An arginine near the N-terminus of the target, a DUF5659 domain-containing protein from Geobacteraceae, projects from a strand into the binding site. Around it lie loops carrying acidic and polar side chains, and an alanine-rich helix. The binder is a helical minibinder of 91 residues. Every structure and every effect on binding described here is a model's prediction, presumably a reasonable guess, and none has been measured.

Target sequence: MRTEDIDLAAAIVASTGHQPTLSKTPSRHLQTFTFPDDAPIMAAAARFASGELVISAKHLLSCRSMLYRQMRGAR

Starting binder: DKKKKKLRIGKHYLFKIFRRNFGASHDPREAERVDRLADAFKAADSPEDQRRIVDELDTLAATFKDPDTRRFARSALRLARDILDLLDDLA

Backbone model:
Amino acid sequence: MRTEDIDLAAAIVASTGHQPTLSKTPSRHLQTFTFPDDAPIMAAAARFASGELVISAKHLLSCRSMLYRQMRGAR
Amino acid sequence: DKKKKKLRIGKHYLFKIFRRNFGASHDPREAERVDRLADAFKAADSPEDQRRIVDELDTLAATFKDPDTRRFARSALRLARDILDLLDDLA
Repeated sequence: MRTEDIDLAAAIVASTGHQPTLSKTPSRHLQTFTFPDDAPIMAAAARFASGELVISAKHLLSCRSMLYRQMRGAR
Repeated sequence: DKKKKKLRIGKHYLFKIFRRNFGASHDPREAERVDRLADAFKAADSPEDQRRIVDELDTLAATFKDPDTRRFARSALRLARDILDLLDDLA
């Protein structure tokens, strides 16, 4: 599962604990967050996208900040 | 009702992802076809019609020349199927 949406990636980390692999796709501007296509990860992504994901707002924002720092450090 | 509201929220997110992930194509004809299908997806009012449109997007994406665009399109289509499955389960 590939995404450039840091908000989606943070939601997956916050709800599953699974860390993404960060990479740069040469034809694209943004960093790519890659997760395995495991059922818990795909379920978290679907819940986030549909507005069904219930998690601590502080935890989500912490995960997003962590990913943002990783994204900048991976340059 | 709640199911219709969740369908509307999921449709909006998928519409954005379809345009972002498929819109990296530099071919204007591919982009126009994607926009028509994304609009049809947004306008669709049944999960069956939305699944049919996802299948059409999958067929279209297989013809894209850029392999990165194909990979991002595939990820968006998998997520779309999972959202539709989730909404059916919440019914």

The binder initially meets the target with helices 1 and 4, and its Arg71 and Ser75 lie against that arginine, the target's Arg2. Each step mutates the best design so far and is compared with it. Mutations are always in the binder.

## Step 1: Positions 21, 68, 72 and 78

Asn21Tyr changes a loop residue that grazes the target's Arg28. On helix 4, Asp68Ser, Phe72Asn and Arg78Gln replace, respectively, a hydrogen bond to the target's Ser27, a ring against its Glu4, Arg28 and Thr32, and a salt bridge to its Asp37. The set is predicted to be harmful. No reliable binding mode emerges, perhaps because several anchors go at once.

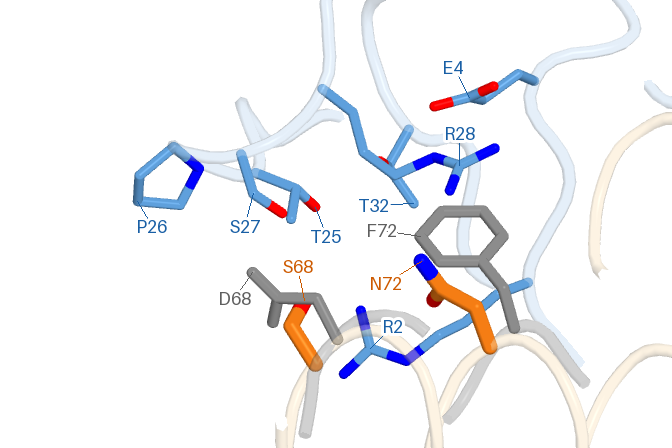
Phe72Asn and Asp68Ser, overlaid on the earlier pose near the target's Glu4, Ser27 and Arg28, with old side chains gray, new ones orange and target residues blue. Here and below, any dashes link polar atoms that lie close in one sampled model; the discussion ignores those that don't recur across predictions.

## Step 2: Along helix 4

Phe72Tyr adds a hydroxyl to that ring, and Arg78Gly removes the salt bridge. Ile83Gly and Leu86Ser replace side chains covering the target's Ala46, Ala49 and Arg47. The prediction is harmful, with no dependable placement of the binder. The glycines probably loosen the helix as well as removing contact surface.

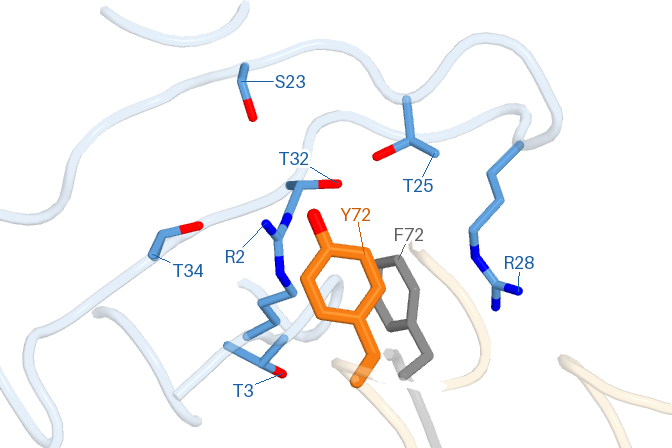
Phe72Tyr, overlaid on the earlier pose near the target's Arg2, Arg28 and Thr32.

## Step 3: Positions 68 and 78

Asp68Met and Arg78Leu put hydrophobic side chains in place of the partners of the target's Ser27 and Asp37. This pair is predicted to be harmful, and the docking is again uncertain. Neither replacement can reproduce the polar interaction, which suggests that at least one of them matters.

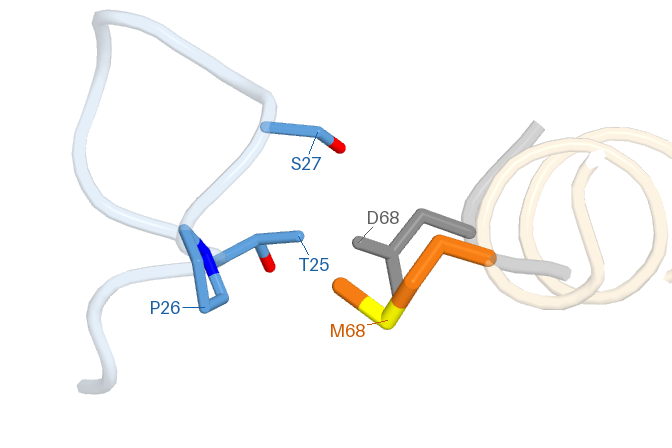
Asp68Met, overlaid on the earlier pose beside the target's Thr25, Pro26 and Ser27.

## Step 4: Positions 47 and 90

Pro47Leu alters a helix 3 residue away from the interface, while Leu90Thr shortens one resting on the target's Glu52. The change is predicted to be harmless, neither gaining nor losing, and the starting design stays. Neither new residue keeps in touch with the target, so the contact from the binder's Leu90 seems dispensable.

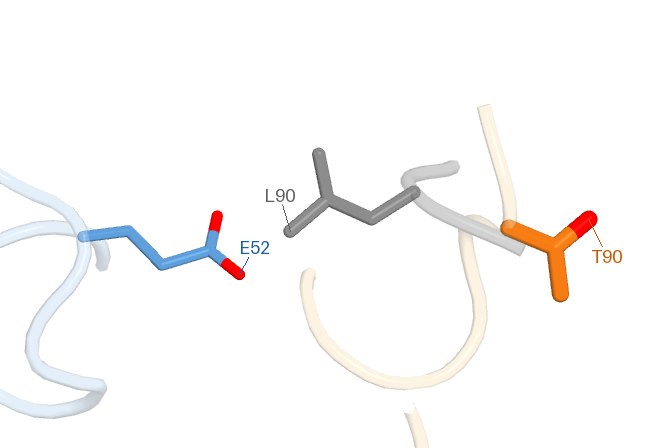
Leu90Thr beside the target's Glu52.

## Step 5: Positions 6, 72 and 82

Lys6Arg changes the helix 1 residue salt-bridged to the target's Glu52. Phe72Met replaces the ring against its Glu4, Arg28 and Thr32, and Asp82Ala removes a charge skimming its Met42 and Ala46. Together they are predicted to be very helpful, and all are carried forward.

In the binder, Arg6 keeps the bridge, Met72 lies along the target's Arg2, Thr3, Glu4 and Arg28, and Asp66 gains a hydrogen bond to the target's Ser27. Flexible methionine may fit the strand better, and alanine may suit a nonpolar patch better than aspartate, but their shares cannot be separated.

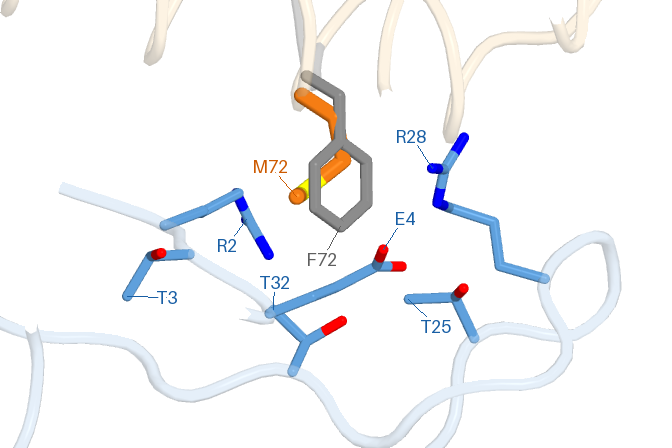
Phe72Met among the target's Arg2, Thr3, Glu4 and Arg28.

## Step 6: Positions 17, 25, 71 and 90

Ile17Leu and Ser25Thr change residues with no lasting target contact, and Leu90Thr again shortens the side chain on the target's Glu52. Arg71Leu replaces a positive charge lying against the target's Arg2. The model predicts a helpful effect, making this the best design so far. The binder's Leu71 still touches that arginine, and relief of like-charge repulsion is a plausible, though not isolated, cause.

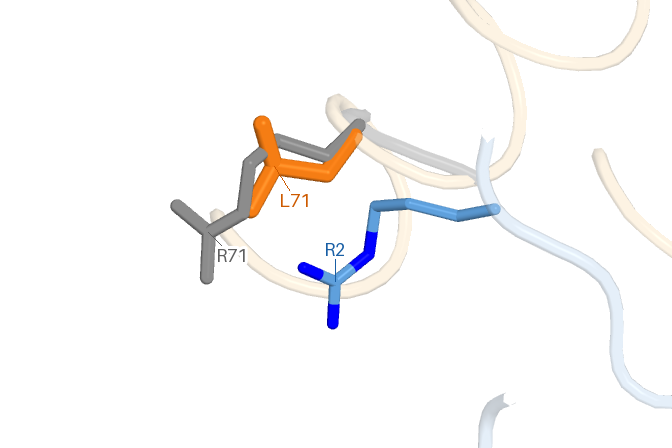
Arg71Leu beside the target's Arg2.

## Step 7: Positions 9, 71, 78 and 79

Ile9Gln changes the residue on the target's Ser50, Leu71Arg restores the charge by its Arg2, and Arg78Leu removes the bridge to its Asp37. Leu79Glu replaces a leucine on its Ala45 and Ala46. These are predicted to be very harmful, leaving no trustworthy pose. Earlier designs docked with arginine at 71, so the lost bridge and a carboxylate forced against alanines are likelier causes.

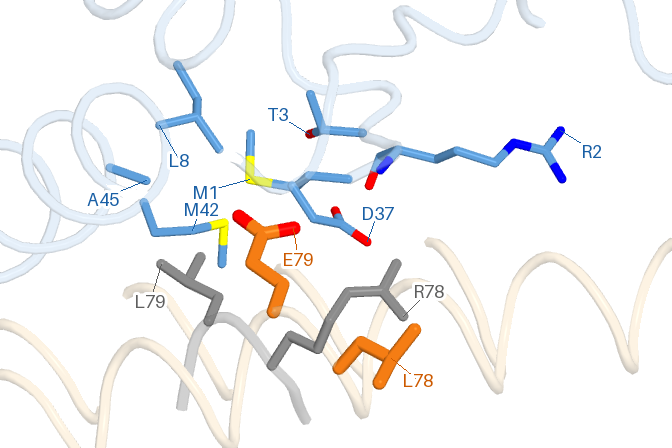
Leu79Glu and Arg78Leu near the target's Asp37, Met42 and Ala45.

## Step 8: Positions 66, 71 and 72

Asp66Ser shortens the loop residue bonded to the target's Ser27. Leu71Ile and Met72Leu reshape side chains on its Arg2, the methionine also reaching Thr3, Glu4 and Arg28. A harmful effect is predicted. The binder's Ile71 holds its contact, but Ser66 loses the bond and Leu72 retains only the target's arginines, suggesting that reach matters here.

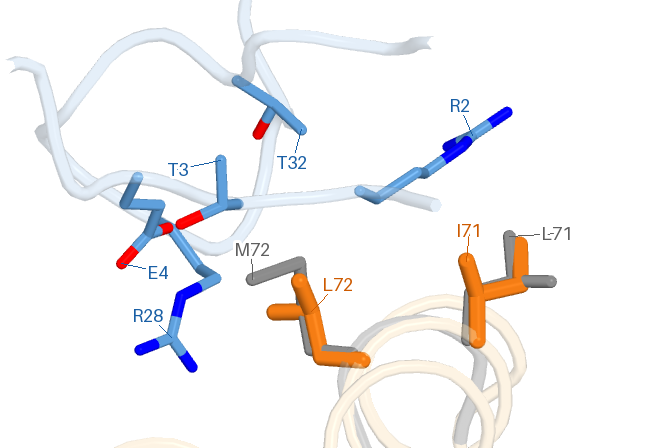
Met72Leu and Leu71Ile by the target's Arg2, Glu4 and Arg28.

## Step 9: Positions 66, 68 and 72

Asp66Ser and Asp68His replace both aspartates bonded to the target's Ser27, while Met72Ile changes the residue along its first strand. The predicted result is severely harmful. The binder's His68 bonds to the target's Thr25 instead, Ile72 hardly reaches the surface, and Arg20 loses its backbone hydrogen bond with the target's Arg28. The new bond apparently cannot offset these losses.

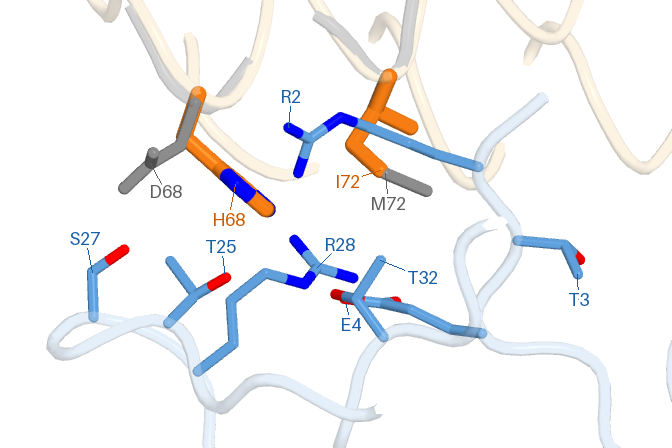
Asp68His and Met72Ile near the target's Arg2, Thr25, Ser27 and Arg28.

## Step 10: Positions 20, 66, 68 and 75

Arg20Met, Asp66Thr, Asp68Ser and Ser75Gly all change hydrogen-bonding residues: the first is linked to the target's Arg28, the next two to its Ser27, and the last to its Arg2 backbone. The combination is predicted to be very harmful, and the binder finds no settled position. These bonds probably help align the two proteins.

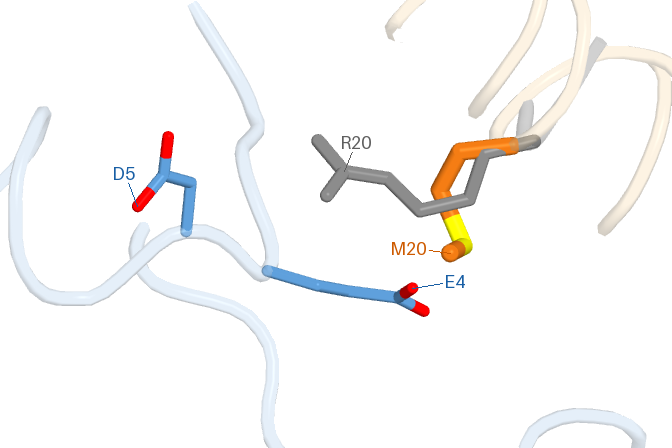
Arg20Met, overlaid on the earlier pose near the target's Glu4 and Asp5.

## Step 11: Positions 9, 69 and 86

Ile9Leu changes the residue on the target's Ser50, Thr69Ser trims one brushing its Arg28, and Leu86Phe enlarges one on its Ala46 and Arg47. The trio is predicted to be helpful and is kept.

The binder's Leu9 stays on the target's Ser50, while Phe86 extends its coverage to the target's Ser50 and Glu52. That broader packing may explain the gain, which comes even though the binder's Arg20 loses its backbone bond and Leu79 slips off the target's Ala45.

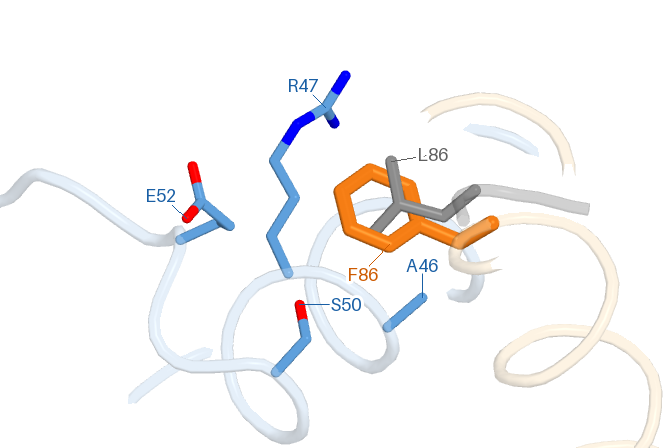
Leu86Phe against the target's Ala46, Arg47, Ser50 and Glu52.

## Step 12: Positions 10, 71, 75 and 86

Gly10Leu adds bulk where the binder skims the target's Ala49 and Ser50. Leu71Glu and Ser75Glu replace residues on its Arg2, and Phe86His changes the ring on its helix. The forecast is strongly harmful, with no credible docking. Glutamates might be expected to suit an arginine, but crowding at position 10 or loss of the serine's backbone bond could outweigh any attraction.

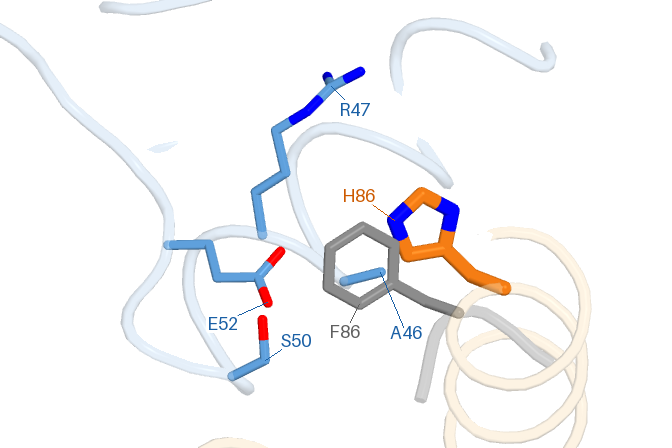
Phe86His by the target's Ala46, Arg47, Ser50 and Glu52.

## Step 13: Positions 22, 46, 69 and 86

Phe22Ala, Ser46Thr and Ser69Ala alter residues without stable target contacts. Phe86Tyr adds a hydroxyl to the ring spanning the target's Ala46, Arg47, Ser50 and Glu52. This variant is predicted to be harmful. The tyrosine no longer reaches the target's Glu52, but that modest change may not explain the result; removing the binder's Phe22 could also disturb its fold.

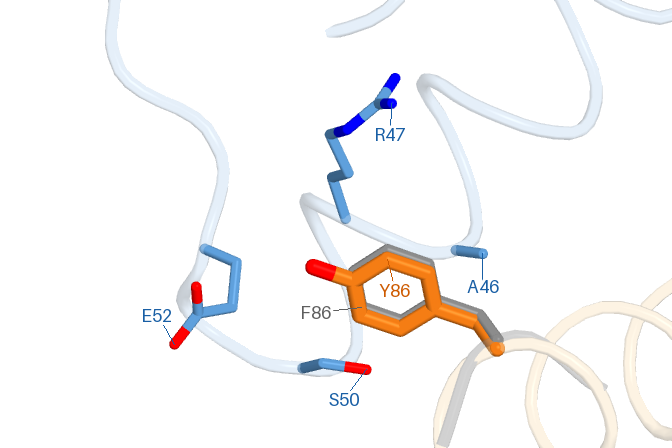
Phe86Tyr by the target's Ala46, Arg47, Ser50 and Glu52.

## Step 14: Positions 24, 68, 72 and 78

Ala24Ile enlarges a loop residue grazing the target's Arg28. Asp68Ser, Met72Leu and Arg78Ala replace the partners of its Ser27, Arg2 and Asp37, respectively. Once combined, they are predicted to be harmful. The binder's Ile24 finds the target's Leu30, but the other three make only glancing contacts, so the new packing seems a poor trade.

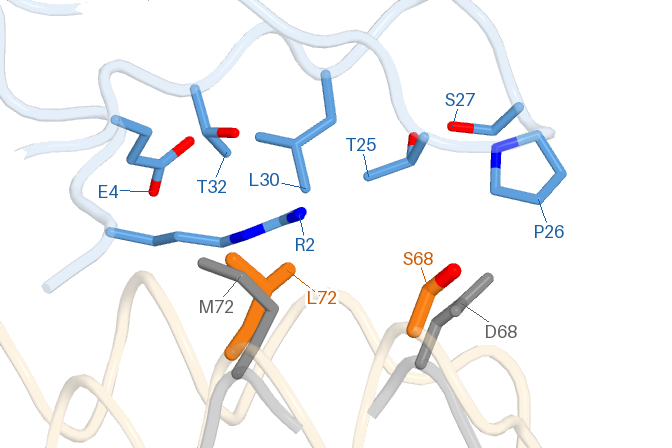
Met72Leu and Asp68Ser near the target's Arg2, Thr25, Ser27 and Thr32.

## Step 15: Positions 13 and 20

On helix 1, Tyr13Leu replaces a residue that bonds to the target's Asp5 and rests on its Ala49. Arg20Lys changes one that now has no regular contact. The pair is predicted to be highly harmful.

The binder's Leu13 keeps the packing but cannot make the bond, although Lys20 now touches the target's Asp5. The binder's Arg6 also loses its bridge to the target's Glu52, suggesting that the tyrosine helps position the whole helix.

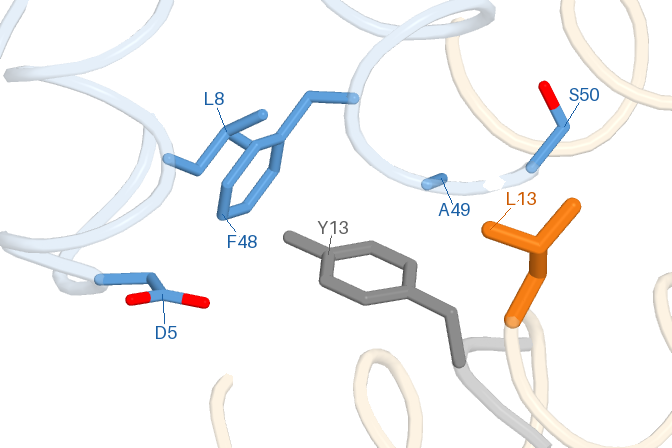
Tyr13Leu near the target's Asp5, Phe48 and Ala49.

## Step 16: Positions 6, 13, 24 and 83

Arg6Phe removes the bridge to the target's Glu52, and Tyr13Phe the hydroxyl bonded to its Asp5. Ala24Gly trims a residue near its Arg28, and Ile83Asn makes the contact with its Ala46 and Ala49 polar. Their predicted effect is very harmful. No pose is convincing, likely because both main helices lose anchors.

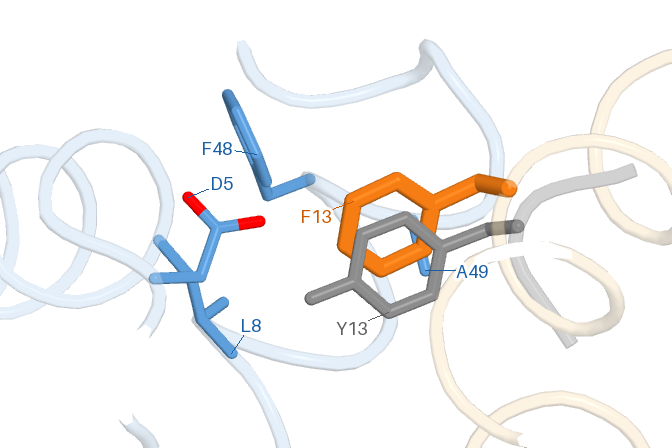
Tyr13Phe near the target's Asp5, Phe48 and Ala49.

## Step 17: Positions 2 and 5

Lys2Arg and Lys5Arg change residues at the start of helix 1 that make no sustained target contact. They are predicted to be helpful and join the best design so far.

Both arginines form salt bridges with the target's Glu52, and the binder's Arg5 also bonds to the target's Gly51 backbone, while Leu71 leaves the target's Arg2. The charge is unchanged, so arginine's reach and richer hydrogen bonding are the probable advantage.

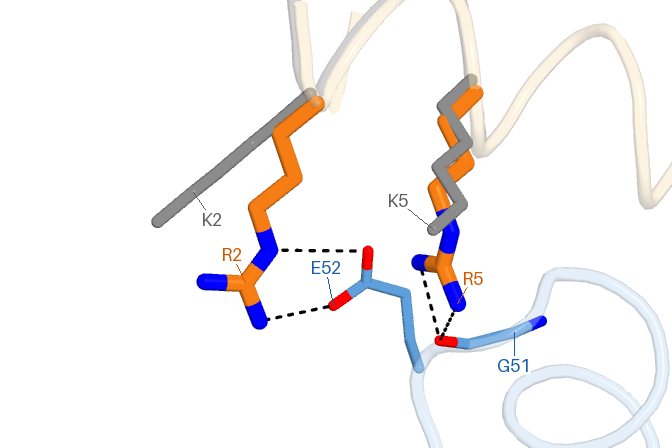
Lys5Arg and Lys2Arg beside the target's Gly51 and Glu52.

## Step 18: Positions 2, 68, 83 and 86

Arg2Glu reverses a charge paired with the target's Glu52, and Asp68Glu lengthens the residue on its Thr25. Ile83Val and Phe86His shrink side chains covering its alanine-rich helix. The set is predicted to be harmful.

The binder's Glu68 and Val83 keep their contacts, but its Glu2 disengages and its Asn21 loses a bond to the target's Glu4. Histidine bonds to the target's Glu52 while giving up Arg47 and Ser50. The lost bridge and narrower packing plausibly outweigh that bond.

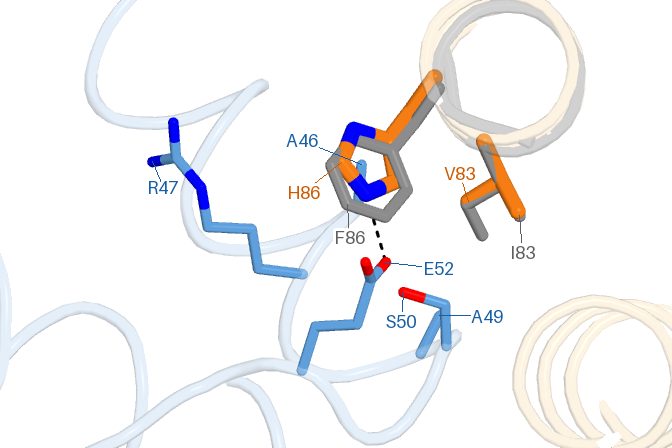
Phe86His and Ile83Val by the target's Ala46, Ala49 and Glu52.

## What this target wants

The best design overall comes from step 17 and also carries the mutations of steps 5, 6 and 11. It is predicted to bind far better than the start, with a confidently modelled interface.

Final binder: DRKKRRLRLGKHYLFKLFRRNFGATHDPREAERVDRLADAFKAADSPEDQRRIVDELDTLAATFKDPDSRLMARSALRLARAILDFLDDTA

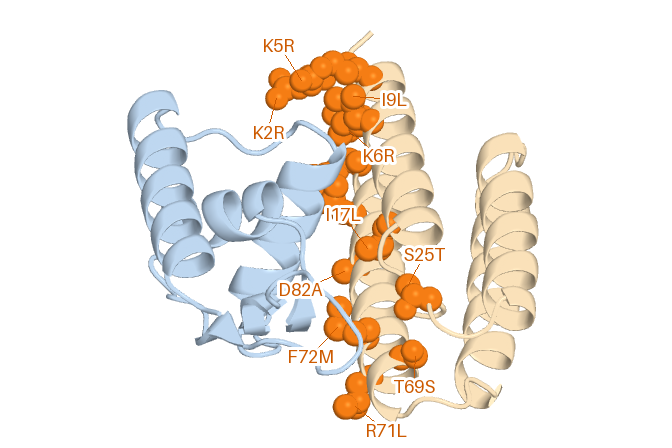
The final complex, with the target pale blue, the binder pale orange and side chains that differ from the start as orange spheres.

The predictions favor polar anchors around a hydrophobic patch, though mutations came in groups and individual roles remain inferences. Arginines at binder positions 2, 5 and 6 engage the target's Glu52, arginine at 78 pairs with its Asp37, and tyrosine at 13 bonds to its Asp5. Serine at 75 holds the target's Arg2 backbone, and aspartates at 66 and 68 meet its Thr25 to Ser27 loop.

Against the target's helix, the favored side chains are nonpolar: leucine at 9 and 79, alanine at 82, isoleucine at 83 and phenylalanine at 86. Beside the target's Arg2, they are flexible methionine at 72 and uncharged leucine at 71.

The predictions argue against removing the polar anchors, placing branched side chains at 72, or putting polar groups on the alanine-rich patch. Positive charge beside the target's Arg2 and negative charge beside its Glu52 also look best avoided.